Engineer: A binder at this site has to pair with the polar backbone of a beta strand while covering the greasy side chains beside it, with charged groups close by. The target is the putative SOS mutagenesis protein UmuD from Prochlorococcus, possibly just one domain of it, and the binder is a 75-residue minibinder.

Target sequence: MKIPLLSDSVSAGFPSPADDYAEENIDLNEHLISNPFSTFFLRVKGDSMINSGIKDKDLIIVDKSLTAKPGNIIIAMIDGEFTIKRLSIKNNELYLKAENHKYPDFSFRNHIDIQIWGVVIYSIHSYL

Starting design: DDKLSLIIIPLKPKNELFKGIKAIDVDYDENSKEARKKRVEVMSLYIDGDYEKLKKLLEELEKMPSFKIEFIKKN

The predicted pose of the binder on its target:
Amino acid sequence: MKIPLLSDSVSAGFPSPADDYAEENIDLNEHLISNPFSTFFLRVKGDSMINSGIKDKDLIIVDKSLTAKPGNIIIAMIDGEFTIKRLSIKNNELYLKAENHKYPDFSFRNHIDIQIWGVVIYSIHSYL
Amino acid sequence: DDKLSLIIIPLKPKNELFKGIKAIDVDYDENSKEARKKRVEVMSLYIDGDYEKLKKLLEELEKMPSFKIEFIKKN
């Protein structure tokens, strides 16, 4: 289902044909998701990522086909529990950072059972 | 503590296995070792897109007191 996307970049100071090419209609799944068969949704519970803008009850879009890189927000399984963290680097070492002071960071050295299950590509917050 | 709620949103083309359901909220007893293992299995099946096995497992877990499963219906 395509829905109009209004953009000021379409009006970048040139005479525009006001015809078919002035409209930007998008299907949100197609617009946001590059790899639909490797992509899934989860809902966040808690505030451990609040400093990254991910709030309680947000819907997150996760792509399991992406290779996680430092700076990415990821879904990790740590000691049998699923959590959301930022993959980070400090002193040339990777670690999993909570984006909230109240929650622990995790070092790969101290945990044998850390698995990355996907990269978070979007979060969606509802104001209603 | 800090946890992800397991909200399952069945994707096309396999959403017919969950007809009329827009989401499934899977809650569990964190203090039960068996419940924790089953939850990992649910998450793994969902991520792999094995909705046939996922549905069978959810039906089994719905009967267990250590799980609370809510099937959220389409309007």

How do they fit together?

Analyst: The structures are models, and every effect on binding is an estimate that no experiment has tested. The binder's first strand pairs with the target's backbone at R43 and K45, and binder L4 rests among target V44, I75, F82, T83 and I84. The binder's first helix covers target F40, L42, M77, F82 and W117. Each trial is compared with the parent, meaning the best design so far.

Engineer: What does K3V do in the binder's first strand?

Analyst: Predicted binding is about unchanged, so the starting design remains the parent. K3 makes a backbone hydrogen bond with target K45, which valine could in principle keep. The variant has no reliable modelled position, however, so that remains uncertain.

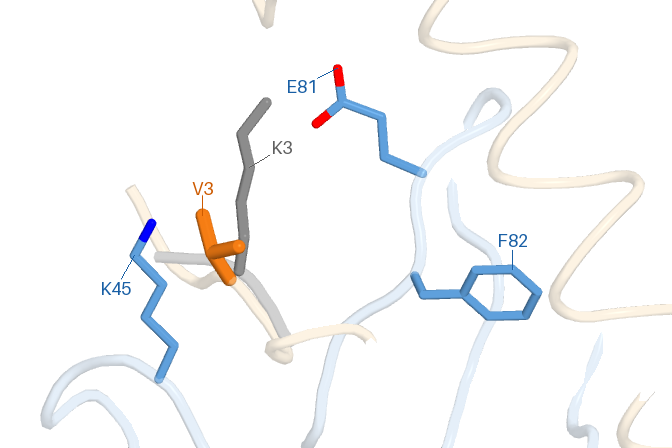
K3V near target K45, E81 and F82, with the old side chain gray, the new one orange and target residues blue. Dashes in these pictures mark polar contacts in a single prediction; the text goes by what most predictions agree on, which may be fewer bonds.

Engineer: And K3Y/L4F/I8V/D48N, across that strand and the first helix?

Analyst: This variant is predicted to bind more tightly and becomes the parent. Y3 lies against target T83, where K3 had its backbone bond to K45. F4 meets target F82, a narrower set of contacts than leucine's in this model. V8 brushes target F41, whereas I8 had no steady partner. N48 gives up the salt bridge to target K64 and only grazes K64 and W117. The added aromatic surface may help, but no single substitution can take the credit.

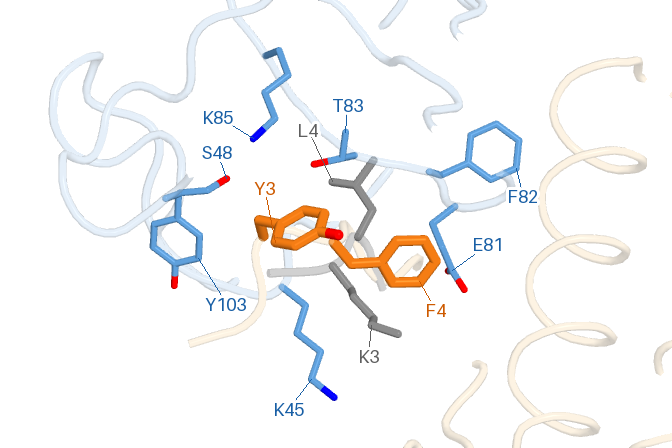
L4F and K3Y beside target K45, E81, F82 and T83.

Engineer: What about R39M in the first helix?

Analyst: Tighter binding is predicted, and M39 is carried forward. Neither side chain has a steady contact with the target, so the effect looks indirect. Elsewhere, binder D2 gains a hydrogen bond to target S48 and binder E30 settles against target K45, while binder D1 and Y3 leave target Y103 and T83. Why methionine causes this is unclear.

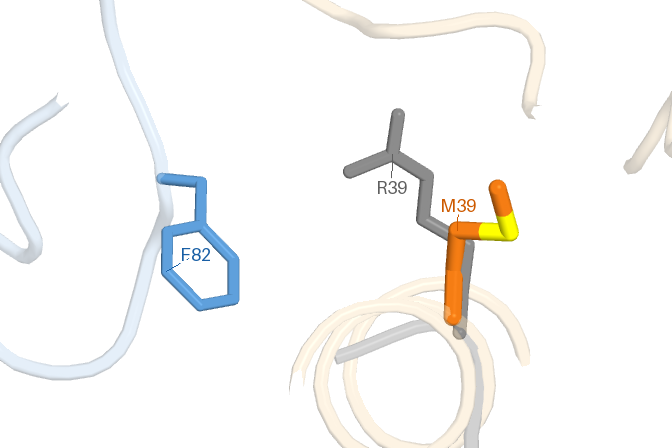
R39M with target F82.

Engineer: How does M43L fare, one helical turn along?

Analyst: It makes no real difference to predicted binding, and the parent keeps M43. Methionine reaches target L42 and F82, while the shorter leucine reaches only F82. A hydrophobic side chain against that ring may be enough.

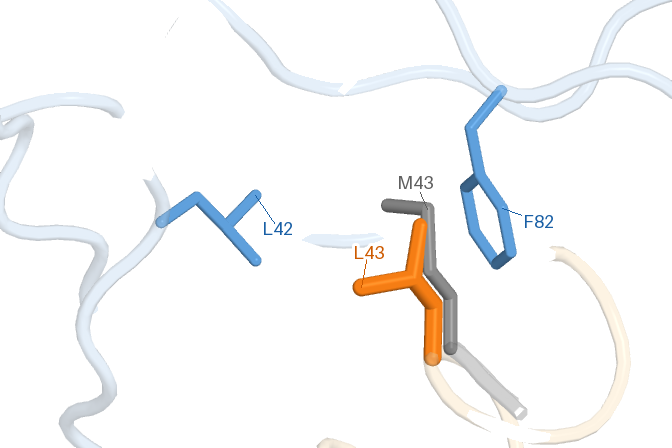
M43L beside target L42 and F82.

Engineer: What happens with Y46F in the same helix?

Analyst: The variant is expected to bind about as well as the parent, which stays. Y46 touches target F40 and L42 and hydrogen bonds to the backbone of F41. Phenylalanine retains only the F40 contact, which suggests that covering F40 matters more than the hydrogen bond.

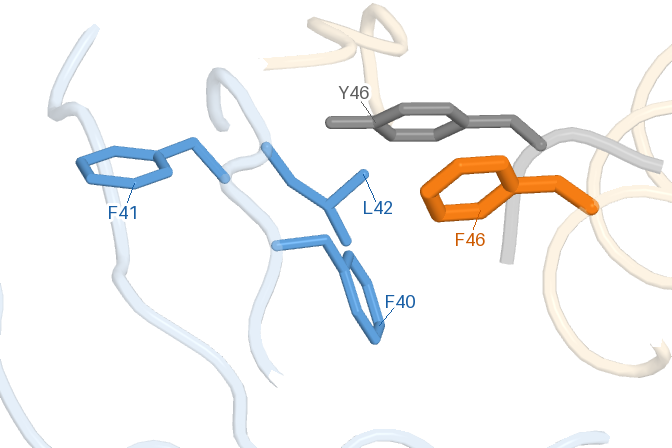
Y46F with target F40, F41 and L42.

Engineer: And F4Y, adding a hydroxyl in the first strand?

Analyst: That is predicted to bind more weakly, so F4 stays. In this parent, F4 nestles among target L42, I75, F82, T83 and I84. Tyrosine keeps F82 and I84 and gains a hydrogen bond to the I84 backbone, but loses the rest. Satisfying the hydroxyl probably costs the ring its fit in the hydrophobic pocket.

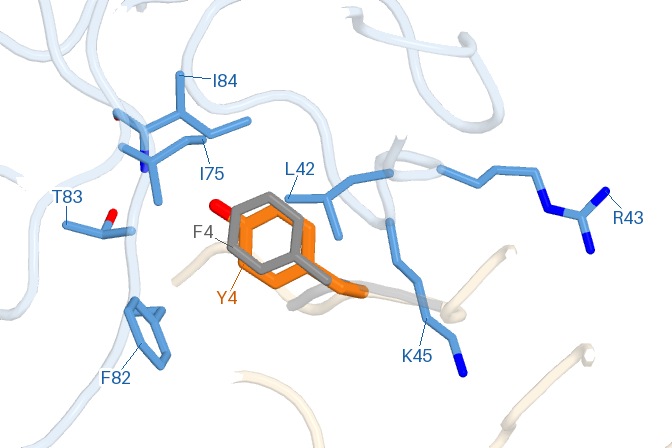
F4Y among target L42, I75, F82, T83 and I84.

Engineer: What comes of D2N/F4L/D27N/Y46L?

Analyst: Predicted binding is far weaker, and the set is dropped. In the parent, loop residue D2 hydrogen bonds to target S48 and T83, and D27 in the second strand forms a salt bridge with target K45. F4 fills its pocket and Y46 covers target F40. The variant cannot be placed with confidence, so its contacts are unknown. It loses two negative charges and two rings at once, and the blame cannot be assigned.

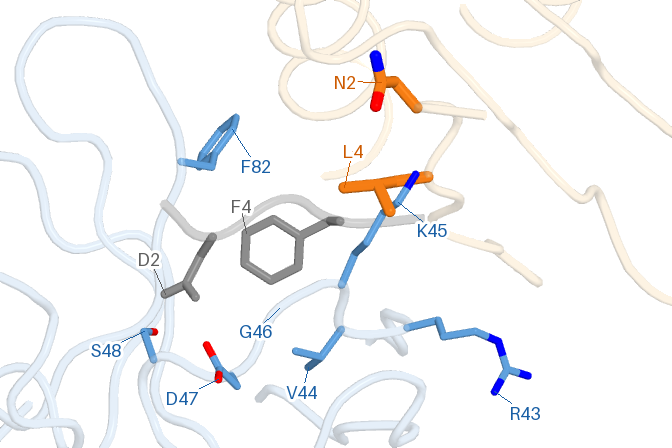
D2N and F4L near target K45, S48 and F82, with the variant laid onto the earlier design's pose.

Engineer: What does E30W do in the loop after the second strand?

Analyst: It weakens predicted binding and is not kept. E30 both leans on target K45 and forms a salt bridge with it, whereas tryptophan only leans on it. The helix contacts also change: binder M43 gains target F40 and W117, but binder Y46 loses L42 and its bond to F41, and binder I47 loses F82. Either the lost charge or the added bulk could be responsible.

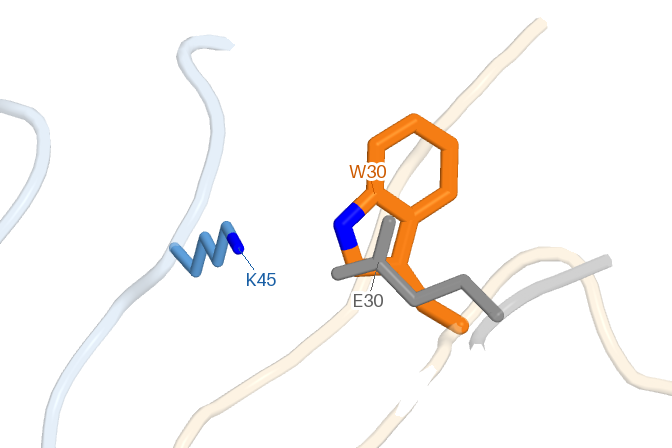
E30W next to target K45.

Engineer: And Y46Q, a polar side chain on the helix?

Analyst: This one is predicted to bind much more weakly, so the parent stands. Glutamine hardly reaches target F40 and keeps neither tyrosine's L42 contact nor its bond to F41. Since phenylalanine does without those last two, the likely cost is poor hydrophobic cover for F40.

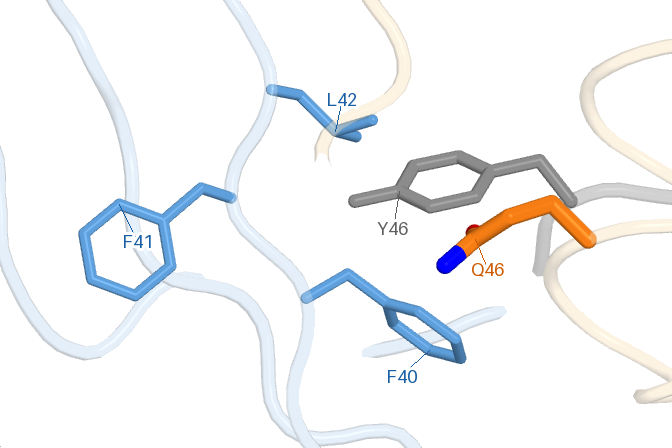
Y46Q facing target F40, F41 and L42.

Engineer: How about L11I/D27H/E30A/Y46K?

Analyst: The prediction is much weaker binding, and none of these is retained. The binder takes a different pose, in which K46 forms a salt bridge with target D113 and a hydrogen bond to the I114 backbone instead of covering F40. H27 and A30 lose the salt bridges to target K45, and binder position 11, in a loop, has no steady contact either way. A charge at 46 plausibly suits F40 poorly, but this trial does not isolate it.

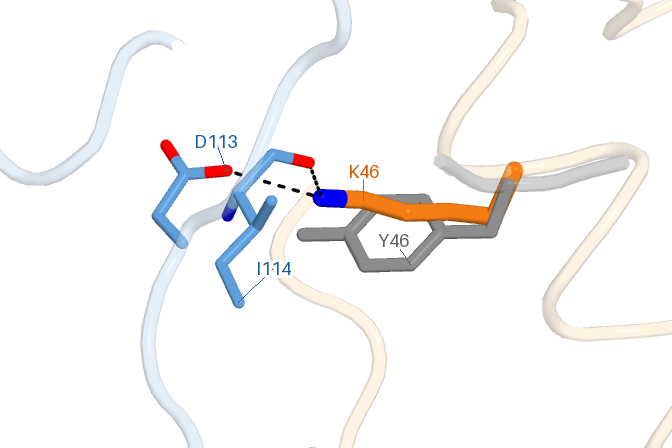
Y46K with target D113 and I114, with the old binder laid onto the new pose.

Engineer: What about S44V in the first helix?

Analyst: It is predicted to bind far more weakly, and serine stays. Binder S44 sits against target W117, and the valine variant has no dependable pose. The branched side chain may crowd the tryptophan or suit the helix less well. Greater hydrophobicity alone is no guarantee of a better fit.

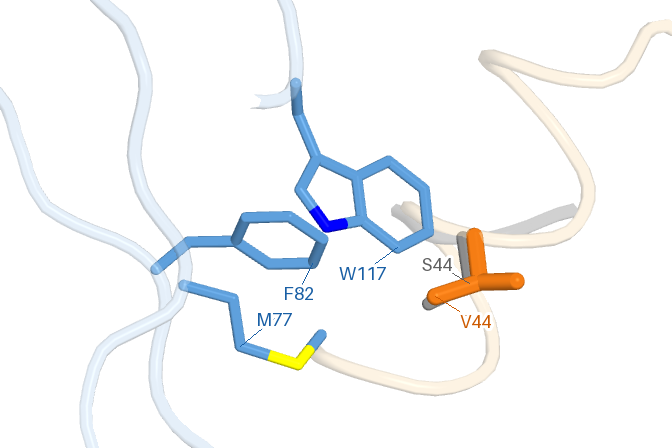
S44V near target M77, F82 and W117, with the variant laid onto the earlier design's pose.

Engineer: What follows from F4Q in the first strand?

Analyst: Predicted binding falls sharply, so F4 remains. No trustworthy arrangement replaces the ring's contacts with target L42, I75, F82, T83 and I84. An amide is presumably costly to bury there, since it must shed water and find new hydrogen-bond partners.

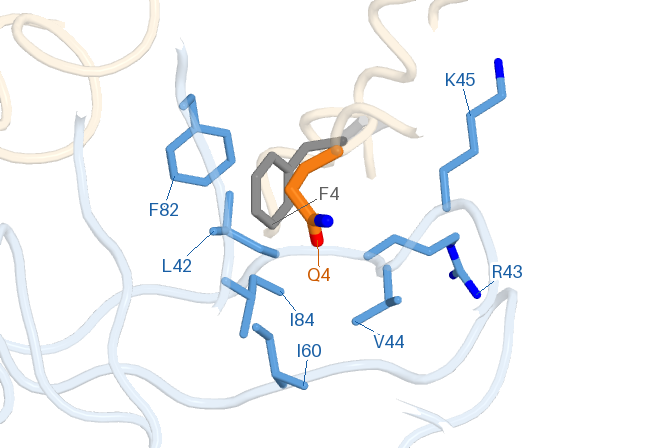
F4Q among target L42, V44, I60, F82 and I84.

Engineer: And E30Q, with similar size but no charge?

Analyst: Binding is predicted to be much the same, and the parent is unchanged. Glutamine loses the salt bridge and only skims target K45. That bridge therefore seems dispensable, and the E30W result more likely reflects tryptophan's bulk or hydrophobicity.

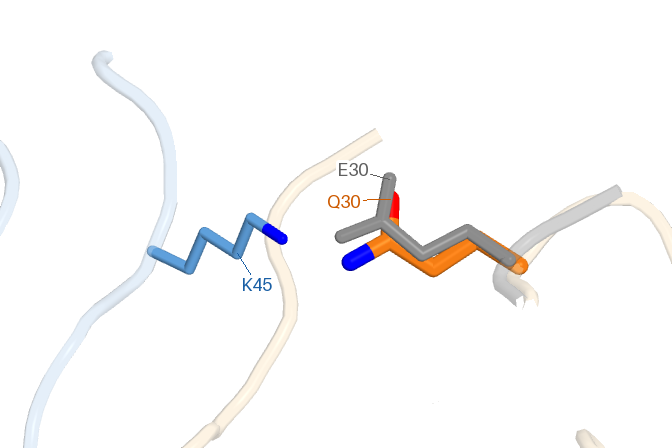
E30Q beside target K45.

Engineer: What does N48V do further along the helix?

Analyst: The variant is expected to bind much more weakly and is set aside. N48 has only glancing contact with target K64 and W117, and the valine variant's placement is uncertain. Such light contacts don't explain so large a loss. Asparagine can adopt backbone angles that valine resists, so local shape is one possibility.

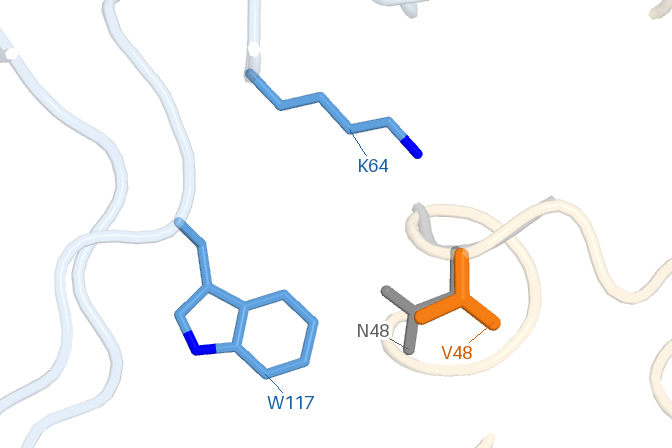
N48V near target K64 and W117, with the variant laid onto the earlier design's pose.

Engineer: How does the smaller side chain of F4S do?

Analyst: Far weaker binding is predicted, and the parent again keeps F4. The complex cannot be modelled convincingly. Serine is both short and polar, so it would probably leave unfilled the space that phenylalanine occupies among target L42, I75, F82 and I84.

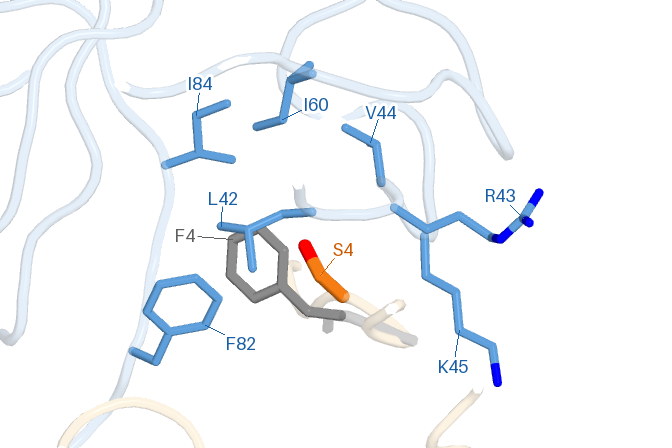
F4S with target L42, V44, I60, F82 and I84.

Engineer: What about D25Q in the second strand?

Analyst: It is predicted to bind more tightly and becomes the parent. Neither residue has a steady target contact. Binder D2 gains contact with target G46 and a hydrogen bond to the D47 backbone, though this brings it near D47's like charge. Binder R36 loses a salt bridge to target E81, binder M43 leaves target L42, and binder Y46 loses its bond to target F41. These mixed changes give no clear reason for the gain.

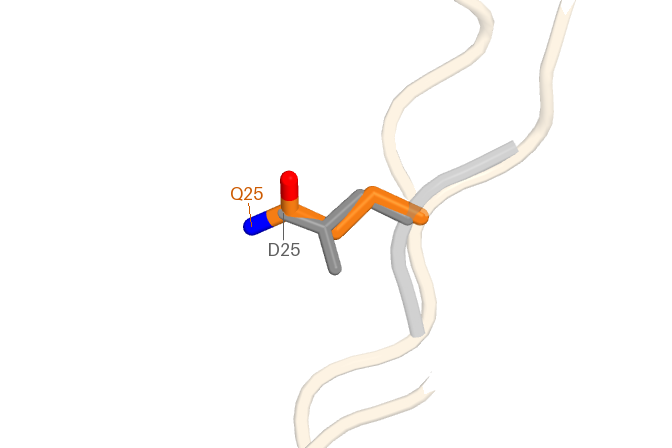
D25Q, with the old binder laid onto the new pose and no target residue close enough to be drawn.

Engineer: And Y46L by itself?

Analyst: Predicted binding is tighter, and L46 is carried forward. In this parent, tyrosine touches target F40 and K64, while leucine sits against F40 and W117. Binder Y3, I7 and I9 gain target K45, W117 and F40 respectively, although binder F4 loses R43 and T83 and binder K12 loses F37. A compact hydrophobic side chain may let strand and helix share this aromatic patch. Y46L also appears in D2N/F4L/D27N/Y46L, on a different parent, which shows how little a combined result says about each part.

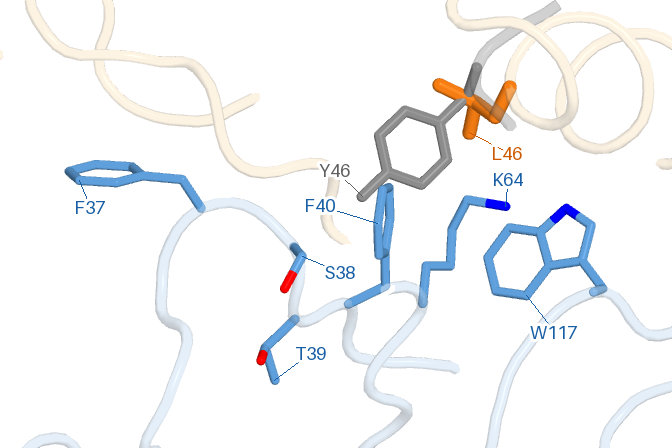
Y46L near target F37, F40, K64 and W117.

Engineer: What happens with D1E/D2Y/P10A/L46V?

Analyst: This combination is predicted to bind far more weakly, so the parent holds. There, D1 lightly touches target K45 and Y103, D2 hydrogen bonds to target D47 and S48, P10 lies over target F37, T39 and F40, and L46 meets target F40 and W117. The variant has no credible pose. Tyrosine may not fit where aspartate does, and alanine and valine offer less hydrophobic surface, but these effects cannot be separated.

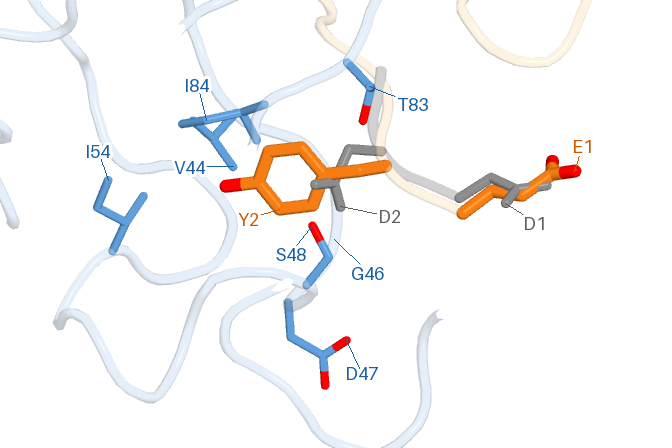
D2Y and D1E near target G46, D47, S48 and T83.

Engineer: And S5D in the first strand?

Analyst: Weaker binding is predicted, and S5 stays. Aspartate keeps serine's backbone bond to target R43 and its contact with K45, and adds a salt bridge to R43. Binder D1 also gains one with target K85. Yet among other shifts, binder Y3, I7 and M43 lose their contacts with target K45, W117 and L42. The new charge pairs apparently fail to repay the lost packing, and aspartate is generally a poor strand former.

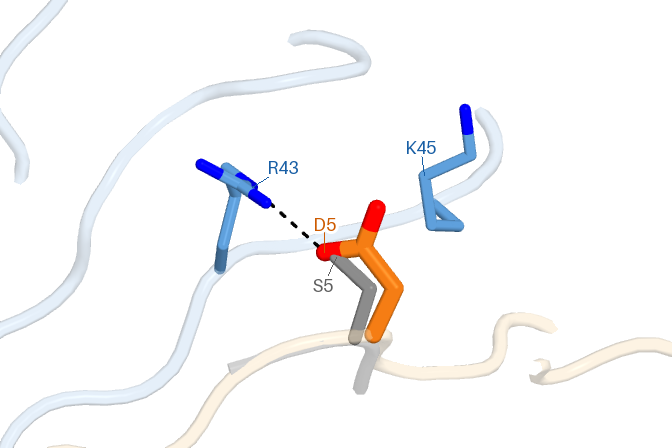
S5D beside target R43 and K45.

Engineer: Which design is best overall?

Analyst: The one carrying K3Y/L4F/I8V/D25Q/R39M/Y46L/D48N. It is predicted to bind much more tightly than the start, with a confidently modelled interface.

Final design: DDYFSLIVIPLKPKNELFKGIKAIQVDYDENSKEARKKMVEVMSLLINGDYEKLKKLLEELEKMPSFKIEFIKKN

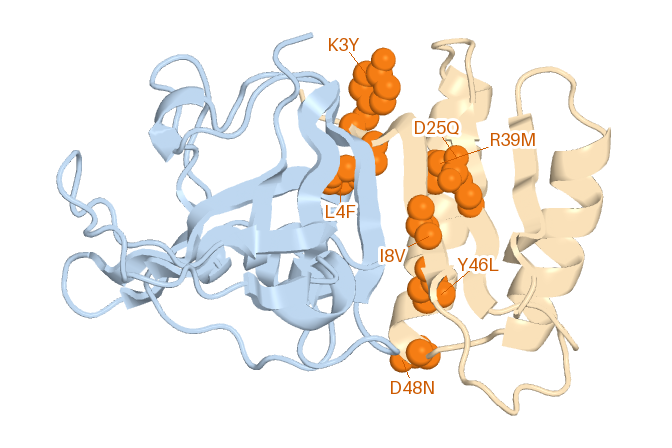
The whole final complex, with the target pale blue, the binder pale orange and side chains that differ from the start as orange spheres.

Engineer: So what does this target want from a binder?

Analyst: The predictions favor a strand that pairs through binder Y3, S5, L6 and V8 with the backbone of target K45, R43 and F41. At binder position 4 they favor a large nonpolar side chain, here phenylalanine, against target L42, V44, I75, F82 and I84. Binder I7, I9 and P10 extend the hydrophobic cover over target F40, and binder D2 hydrogen bonds to the target loop at D47 and S48, though their individual contributions are not isolated.

On the helix, the models favor leucine at binder 46 against target F40 and W117, methionine or leucine at 43 against target F82, and V40 and I47 alongside. They also prefer methionine at 39 and, in the second strand, glutamine at 25, apparently for indirect reasons.

The predictions argue against polar side chains at binder 4, glutamine at 46, valine at 44 or 48, tryptophan at 30 and aspartate at 5. Overall, they reward backbone pairing and well-fitted hydrophobic cover more than an extra salt bridge or side-chain hydrogen bond.